# Fitting a minibinder to a Spizellomyces MEKHLA domain

This site poses a problem of mixed chemistry. Exposed nonpolar side chains sit among acids, bases and hydrogen-bonding groups, spread over loops, helices and strands. A binder has to cover the greasy parts without stranding polar groups away from both water and a partner.

The target is a MEKHLA domain-containing protein from Spizellomyces, possibly just one domain of it: MWYHTPTTLGNVHRAIVSFHHYFNQTLVPFTARPSKNELLKVADTVYALPFIFLTHTGTPTGGHDPIYNFGNEKALSVFGRTPAELLQFPSRLSAGPDERTRREDFMREVAVKGCVKDYDCIRVKKDGSPLKMWDGYVWNVRDESGEIVGQAAMFKKWQDQ

The starting minibinder has 63 residues, with two helices facing the site: MKNFEPLEGLTKEEERYILKHVKNAFLEAKEFGLTPEEEQDFKDLLEYLRIQFGISKEEFDKM

Structure prediction before any mutation:
């Protein structure tokens, strides 16, 4: 699987641990110091979740645009992108021109608060058509020292517009 | 592949950052196993981006 790399397994695990930290809920069972097999199991479970699940690099206040580094099977299918196509994509460009300022303001809010529930947005699919997503969770991804190393999003509902 | 999305409104530094990001993801994924279809898709996208960004094969290889 394209996401079975040490880098990606680590990033997905950090996103799941951080979800538990911010929302006091367990999306996928995890251990704090996982074996390789436990990392694989977490990533495979996330990949198969019936929700859109995405992560990107960088901090919301960083000097460069965050770029996607993981999307689960549902996310890839709904956006109409292959793994390679997702990995090239700056998260800023996932919002159309009219949505970019609102997205940037929201991303700064998440950076300060750490997380947000009940987020809704409109994003752009590969074919250029709009996708509404809602019942969303957005949170900072923390490493083992508590440093912010990225951001994750999960949306339980979506609709082609 | 001929249906890749054009990425517009990027600085030259952003273009190089994106290309290196995808290259690094591909090289790691290749080491840990890709299907032939996945591998070809990564290769095709990397070449598409390199050409779109005006980056020589020499510069790309050194990234």
């Amino acid at each position: 699987m394209w996401y079975h790399t040490p880098t990606t397994l680590g990033n997905v695990h950090r996103a799941i641990v951080s979800f538990h930290h911010y929302f006091n809920q367990t999306l996928v069972p995890f251990t704090a110091r996982p074996s390789k097999n436990e990392l694989l199991k977490v990533a495979d479970t996330v990949y198969a979740l019936p929700f859109i699940f995405l992560t990107h690099t960088g901090t919301p206040t960083g000097g460069h645009d965050p770029i996607y580094n993981f999307g689960n099977e549902k996310a890839l299918s709904v956006f109409g992108r292959t793994p390679a196509e997702l990995l090239q994509f700056p998260s800023r460009l996932s919002a159309g021109p009219d949505e970019r300022t609102r997205r940037e303001d929201f991303m700064r809010e998440v950076a300060v608060k750490g997380c947000v529930k009940d987020y809704d947005c409109i994003r752009v699919k590969k074919d250029g058509s709009p996708l509404k997503m809602w019942d969303g969770y957005v949170w900072n991804v923390r490493d083992e020292s508590g440093e912010i190393v990225g951001q994750a999003a999960m949306f339980k509902k979506w609709q082609d517009q | 592949m001929k249906n890749f999305e054009p990425l517009e409104g990027l600085t030259k530094e952003e273009e190089r950052y994106i290309l290196k990001h995808v290259k690094n993801a591909f090289l790691e994924a290749k080491e840990f196993g890709l299907t032939p279809e996945e591998e070809q898709d990564f290769k095709d996208l990397l070449e598409y981006l390199r050409i779109q960004f005006g980056i020589s094969k020499e510069e790309f290889d050194k990234m």

All structures here are computed models, and all binding outcomes are predictions drawn from them, not measurements. Each step mutates the incumbent, the best design so far, and is compared with it.

## Step 1: F4W and E28D

With F4W and E28D, the binder is predicted to bind far more weakly than the incumbent. Originally, loop residue Phe4 rests against target Glu85, while Glu28 in helix 1 lies along target Thr5 and Pro6 and hydrogen-bonds to target Thr7. The mutant cannot be placed reliably, so neither the larger ring nor the shorter acid can be singled out.

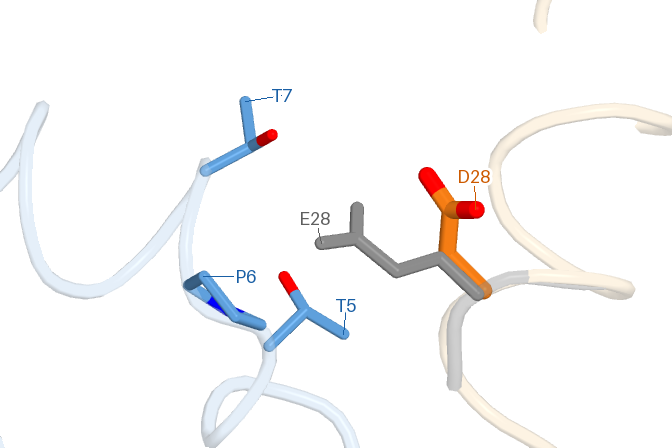
Close-up of E28D with target Thr5, Pro6 and Thr7, showing the old side chain in gray, the new one in orange and the target in blue. The close-ups each come from a single predicted structure, whose polar contacts are dashed; the description keeps to bonds found in a majority of the models.

## Step 2: L10K and E14V

Predicted binding after L10K and E14V is much weaker. Loop residue Leu10 only grazes target Arg92 and Leu93, but Glu14 in helix 1 forms a salt bridge with that arginine, which valine cannot do. Again the binding geometry is uncertain, leaving the cause open.

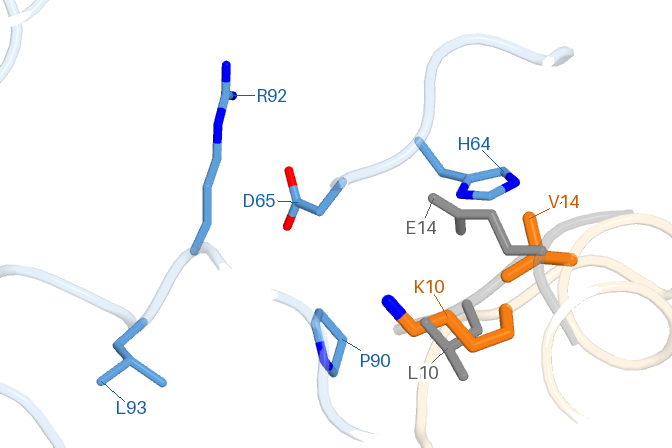
E14V and L10K beside target His64, Asp65, Pro90, Arg92 and Leu93.

## Step 3: E14K and L34P

E14K and L34P make the binder much worse in the prediction. Lys14 meets target Asp65, removing an acid-acid pairing but giving up the bridge to target Arg92. Loop residue 34, now proline, nearly loses target Trp2. Binder Phe32 gains contact with the target's N-terminus, yet target His64 and Pro90 slip away from helix 1.

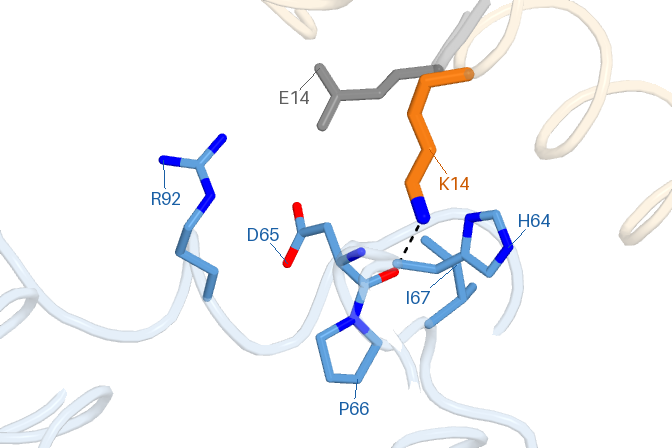
E14K with target His64, Asp65, Pro66, Ile67 and Arg92.

## Step 4: F32Y and L45V

The binder carrying F32Y and L45V is expected to bind more strongly, and becomes the incumbent. Tyr32 in helix 1 keeps the ring contact with target Pro6. Val45 in helix 2 retains target Ala84 and Gln88 and adds Glu85, which binder Phe4 releases. Binder Glu38 now engages target Met1 and Trp2, hydrogen-bonding to the latter's backbone. The smaller valine may let helix 2 settle better, though the mutations share the credit.

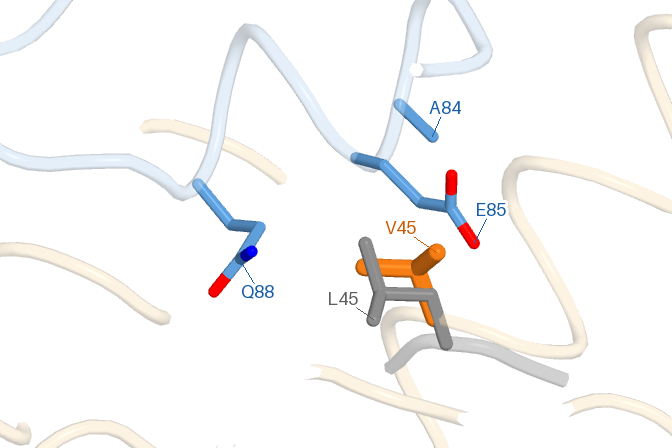
L45V against target Ala84, Glu85 and Gln88.

## Step 5: V22P and L34M

After V22P and L34M, computed binding is far weaker. The incumbent's Val22 touches target Gln88 and its Leu34 touches target Trp2, but the mutant has no dependable placement. Proline lacks a backbone NH and may disrupt helix 1, although the methionine could also contribute.

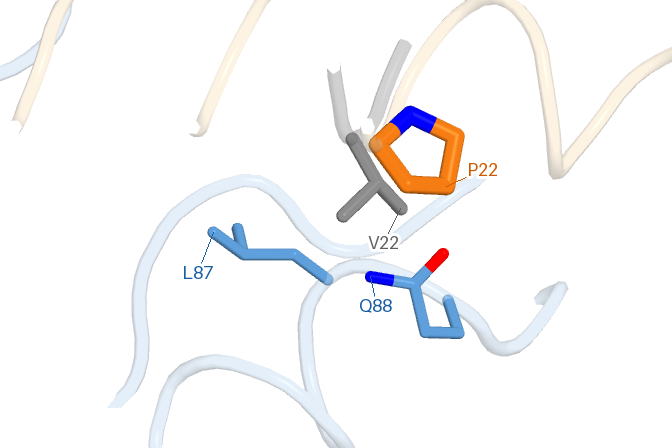
V22P near target Leu87 and Gln88.

## Step 6: E8K, H21Y and D44E

Together, E8K, H21Y and D44E sharply reduce predicted binding. In helix 1, His21 touches target Ile67 and hydrogen-bonds to the backbone of target Tyr68 and Leu87. Tyrosine keeps all but the Leu87 bond, while binder Ile18 loses Ile67. Loop residue 8 gives up a faint touch on target Leu93, and residue 44 in helix 2 stays out of contact. These small shifts hardly explain the drop.

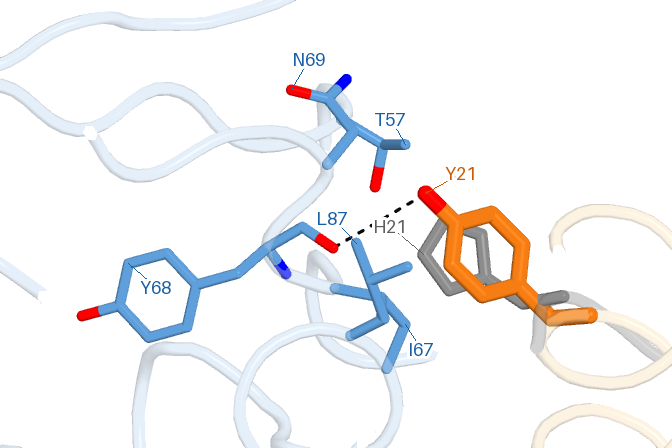
H21Y with target Thr57, Ile67, Tyr68, Asn69 and Leu87.

## Step 7: N3L, L7F and E38A

With N3L, L7F and E38A, modelled binding is weaker than the incumbent's. In the opening loop, residue 3 trades a backbone hydrogen bond to target Lys126 for contact with target Glu85, and residue 7 moves from target Phe89 to Gln88 and Pro90. Ala38 in helix 2 no longer reaches target Met1 or Trp2. The new packing apparently fails to repay the losses.

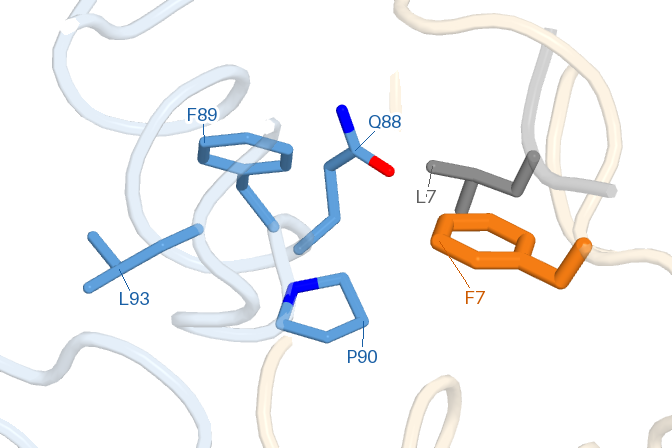
L7F among target Gln88, Phe89, Pro90 and Leu93.

## Step 8: H21Y and L49R

Predicted binding after H21Y and L49R is stronger, and both are carried forward. Tyr21 exchanges histidine's hydrogen bonds for packing against target Thr57, while keeping Ile67. In helix 2, Arg49 hydrogen-bonds to target Gln88, plausibly suiting that amide better than leucine does. Binder Phe4 regains target Glu85, and binder Leu7 reaches target Leu93. H21Y also appears in step 6, so its companions evidently matter.

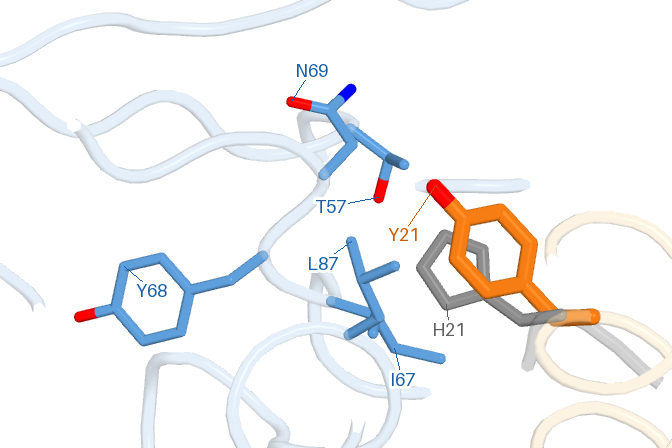
H21Y alongside target Thr57, Ile67, Tyr68, Asn69 and Leu87.

## Step 9: E5R and E38A

E5R and E38A leave the binder with much weaker computed binding. Loop residue Glu5 forms a salt bridge with target Arg81 and lies against target Phe89 and Lys126. Arginine brings positive charge to this basic patch and only skims target residues 126 to 128. Ala38 again drops the target's N-terminus, so both losses may count.

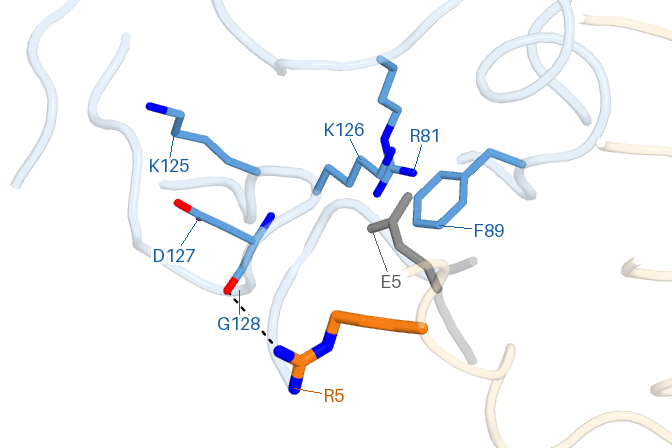
E5R with target Arg81, Phe89 and Lys125 through Gly128.

## Step 10: Y17F and V45Y

The Y17F and V45Y binder is predicted to bind far more weakly. Without its hydroxyl, residue 17 in helix 1 keeps target Ile67 but loses His64. Tyr45 retains valine's partners and adds a hydrogen bond to target Gln88. Despite other gains along helix 1, binder Asp41 loses its bond to the target Ala84 backbone, and binder Glu28 leaves target Pro6. The bulky ring may be displacing the helices.

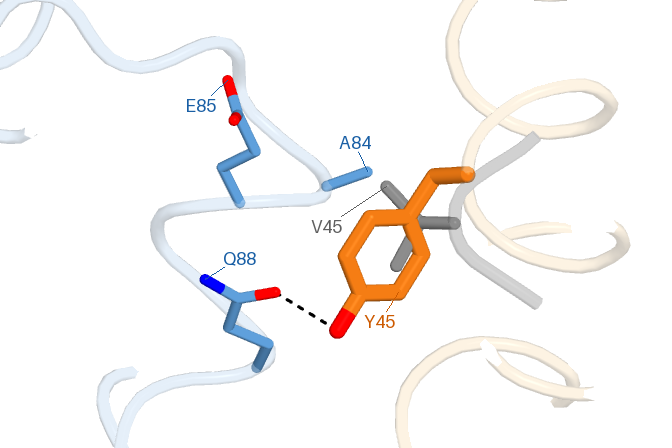
V45Y against target Ala84, Glu85 and Gln88.

## Step 11: E5V and E8K

Modelled binding after E5V and E8K is much weaker. Val5 loses target Arg81 and Phe89 and scarcely reaches Lys126, while residue 8 remains peripheral. Valine is neutral, which suggests that losing the acid is costly even without charge reversal. However, E8K also features in the drop at step 6.

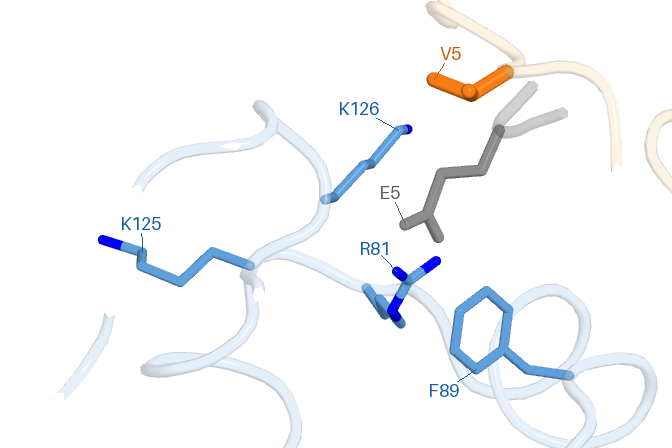
E5V near target Arg81, Phe89, Lys125 and Lys126.

## Step 12: Y17N and R49S

Y17N and R49S lower the expected affinity. Asn17 loses the ring's contacts with target His64 and Ile67, and binder Tyr21 shifts from target Thr57 toward Tyr68 and Leu87. Ser49 still hydrogen-bonds to target Gln88, making the missing ring the likelier cause.

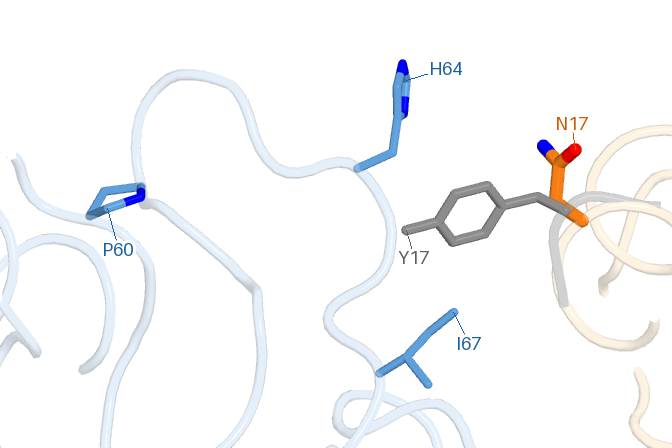
Y17N with target Pro60, His64 and Ile67.

## Step 13: E5R and E28R

With E5R and E28R, the binder is computed to bind far more weakly. Arg5 abandons the basic patch for target Asp127. Arg28 merely brushes target Thr5, losing Pro6 and the hydrogen bonds to Thr7. Arginine donates hydrogen bonds where glutamate accepts them, so it probably cannot fill either role.

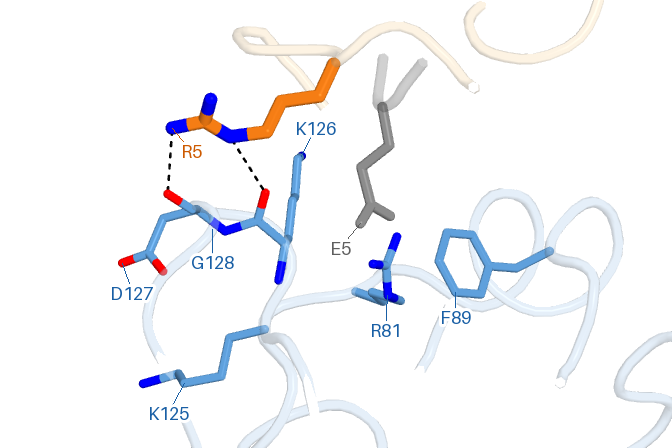
E5R beside target Arg81, Phe89 and Lys125 through Gly128.

## Step 14: E14Q and E28D

Predicted binding after E14Q and E28D is about the same, so the incumbent stays. Gln14 keeps the incumbent's contact with target His64 and adds a hydrogen bond to target Asp65. The shorter Asp28 retains only target Thr5, and binder Glu38 loses the target's N-terminus, though binder Tyr32 picks up target His4 and Thr5. Gains may offset losses. E28D is tolerable here, casting some suspicion on F4W in step 1.

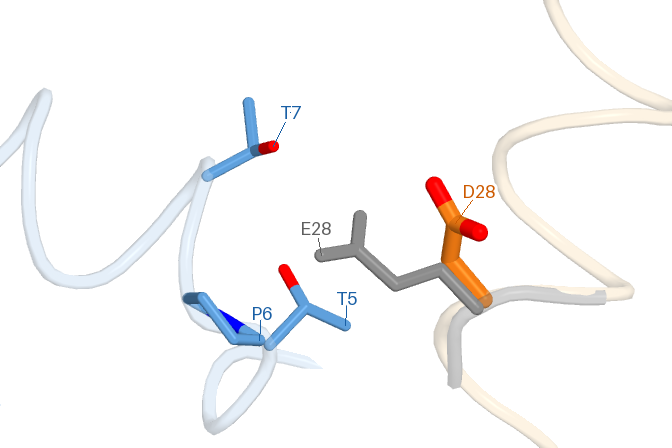
E28D next to target Thr5, Pro6 and Thr7.

## Step 15: E5K, Y32W and D41N

E5K, Y32W and D41N make predicted binding much worse. Trp32 still covers target Pro6. Asn41 in helix 2 preserves the hydrogen bonds to target Thr82 and Ala84, with less packing on the alanine. Lys5 loses the bridge to target Arg81 and the contact with Phe89, making it the main suspect.

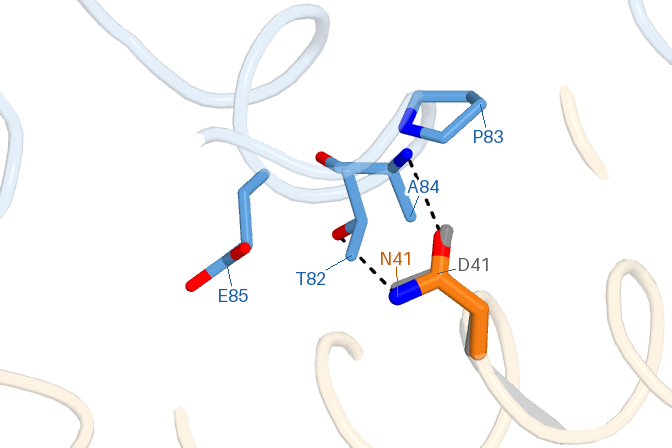
D41N with target Thr82, Pro83, Ala84 and Glu85.

## Step 16: V22L, N24S and F53W

The binder with V22L, N24S and F53W is predicted to bind more strongly and takes over as incumbent. Where valine meets only target Gln88, the longer Leu22 also reaches Ala84 and Leu87. Binder Leu7 adds target Pro90. Residues 24 (helix 1) and 53 (helix 2) have no stable target contact before or after, so leucine is the natural explanation, although indirect effects remain possible.

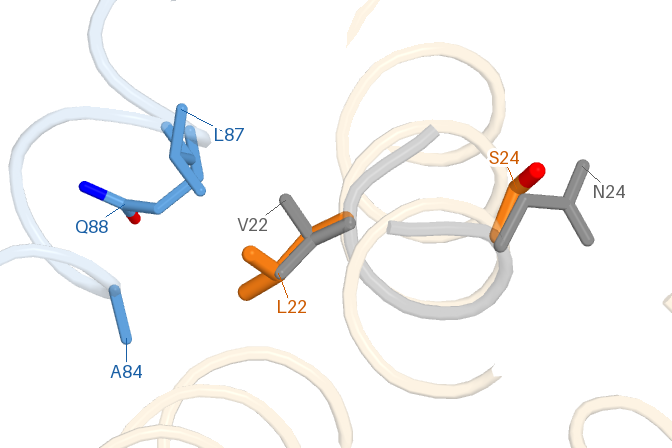
V22L and N24S, with target Ala84, Leu87 and Gln88.

## Step 17: E5M and L22I

Computed binding after E5M and L22I is far weaker. Met5 touches target Phe89 and Val124 but cannot pair with Arg81. Ile22, branched near the backbone like valine, falls back to target Gln88 alone. Hydrophobicity seems no substitute for the right charge or shape.

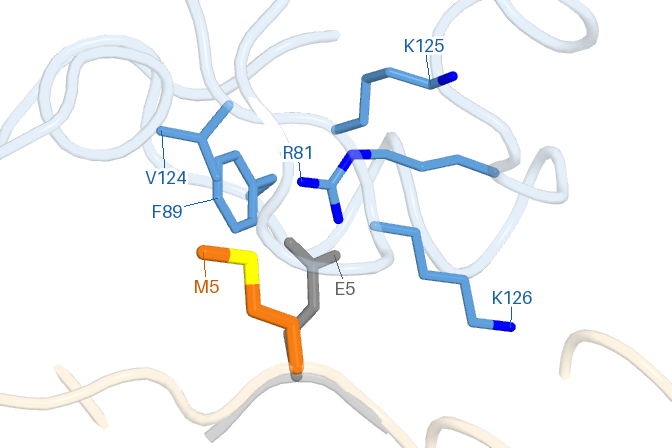
E5M among target Arg81, Phe89, Val124, Lys125 and Lys126.

## Step 18: N3E and Y32W

N3E and Y32W make little difference to predicted binding, and the incumbent stays. Glu3 loses the backbone bond to target Lys126, binder Ile18 leaves target Ile67, and binder Glu5 sits near the like-charged target Glu85. Trp32 maintains contact with target Pro6. Its tolerance here points further toward E5K in step 15.

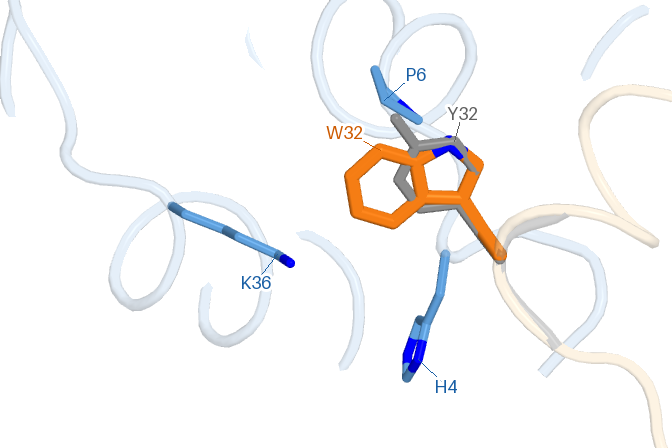
Y32W with target His4, Pro6 and Lys36.

## Step 19: N3K, P36E and D41E

With N3K, P36E and D41E, expected binding roughly matches the incumbent's, and none is kept. Lys3 releases target Lys126, and residue 36 in helix 2 remains out of contact. Glu41 still hydrogen-bonds to target Thr82, but loses the Ala84 backbone bond and approaches target Glu85. Binder Leu22 and Glu38 also shed contacts, so the contacts alone do not explain the tie.

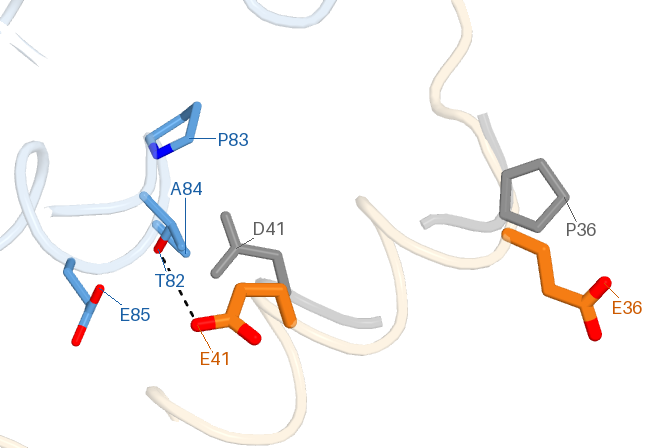
D41E and P36E, with target Thr82, Pro83, Ala84 and Glu85.

## What this target wants from a binder

The best design comes from step 16 and carries H21Y, V22L, N24S, F32Y, L45V, L49R and F53W. It has a confidently modelled interface and is predicted to bind far better than the start.

Its sequence is: MKNFEPLEGLTKEEERYILKYLKSAFLEAKEYGLTPEEEQDFKDVLEYRRIQWGISKEEFDKM

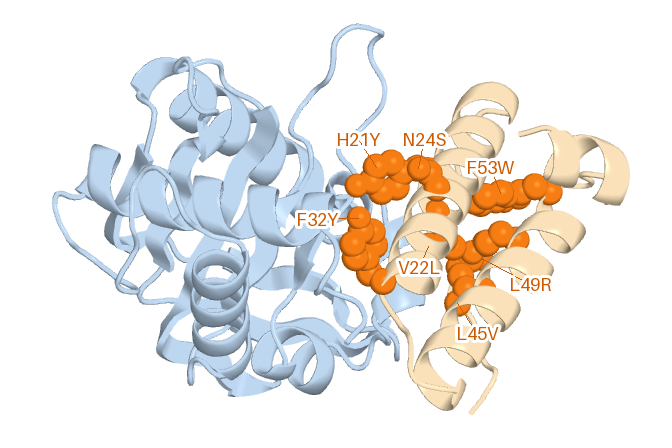
The whole final complex, with the target in pale blue, the binder in pale orange and side chains that differ from the start as orange spheres.

Since mutations always come in groups, individual preferences are inferences. The most consistent is for glutamate at binder position 5, facing target Arg81 and Lys126. Every design with a basic or nonpolar replacement fares far worse.

In the middle of the site, the predictions favor nonpolar and aromatic packing. Binder Leu7 covers target Phe89, Pro90 and Leu93, while binder Tyr17, Ile18 and Tyr21 gather around target Ile67. Binder Leu22, Phe42 and a compact Val45 cover target Ala84 and its helical neighbors. At position 32, an aromatic ring meets target Pro6, with tyrosine and tryptophan performing similarly.

Around that packing, they favor polar partners: binder Arg49 for target Gln88, Asp41 or Glu41 for target Thr82, and Glu38 for the target Trp2 backbone. Binder Glu28 holds target Thr7, though aspartate is tolerated alongside Gln14.

The predictions argue against lysine at binder positions 8 and 14, arginine at 28, proline at 22 or 34, a bulky ring at 45, and removing the ring at 17 or the acid at 38.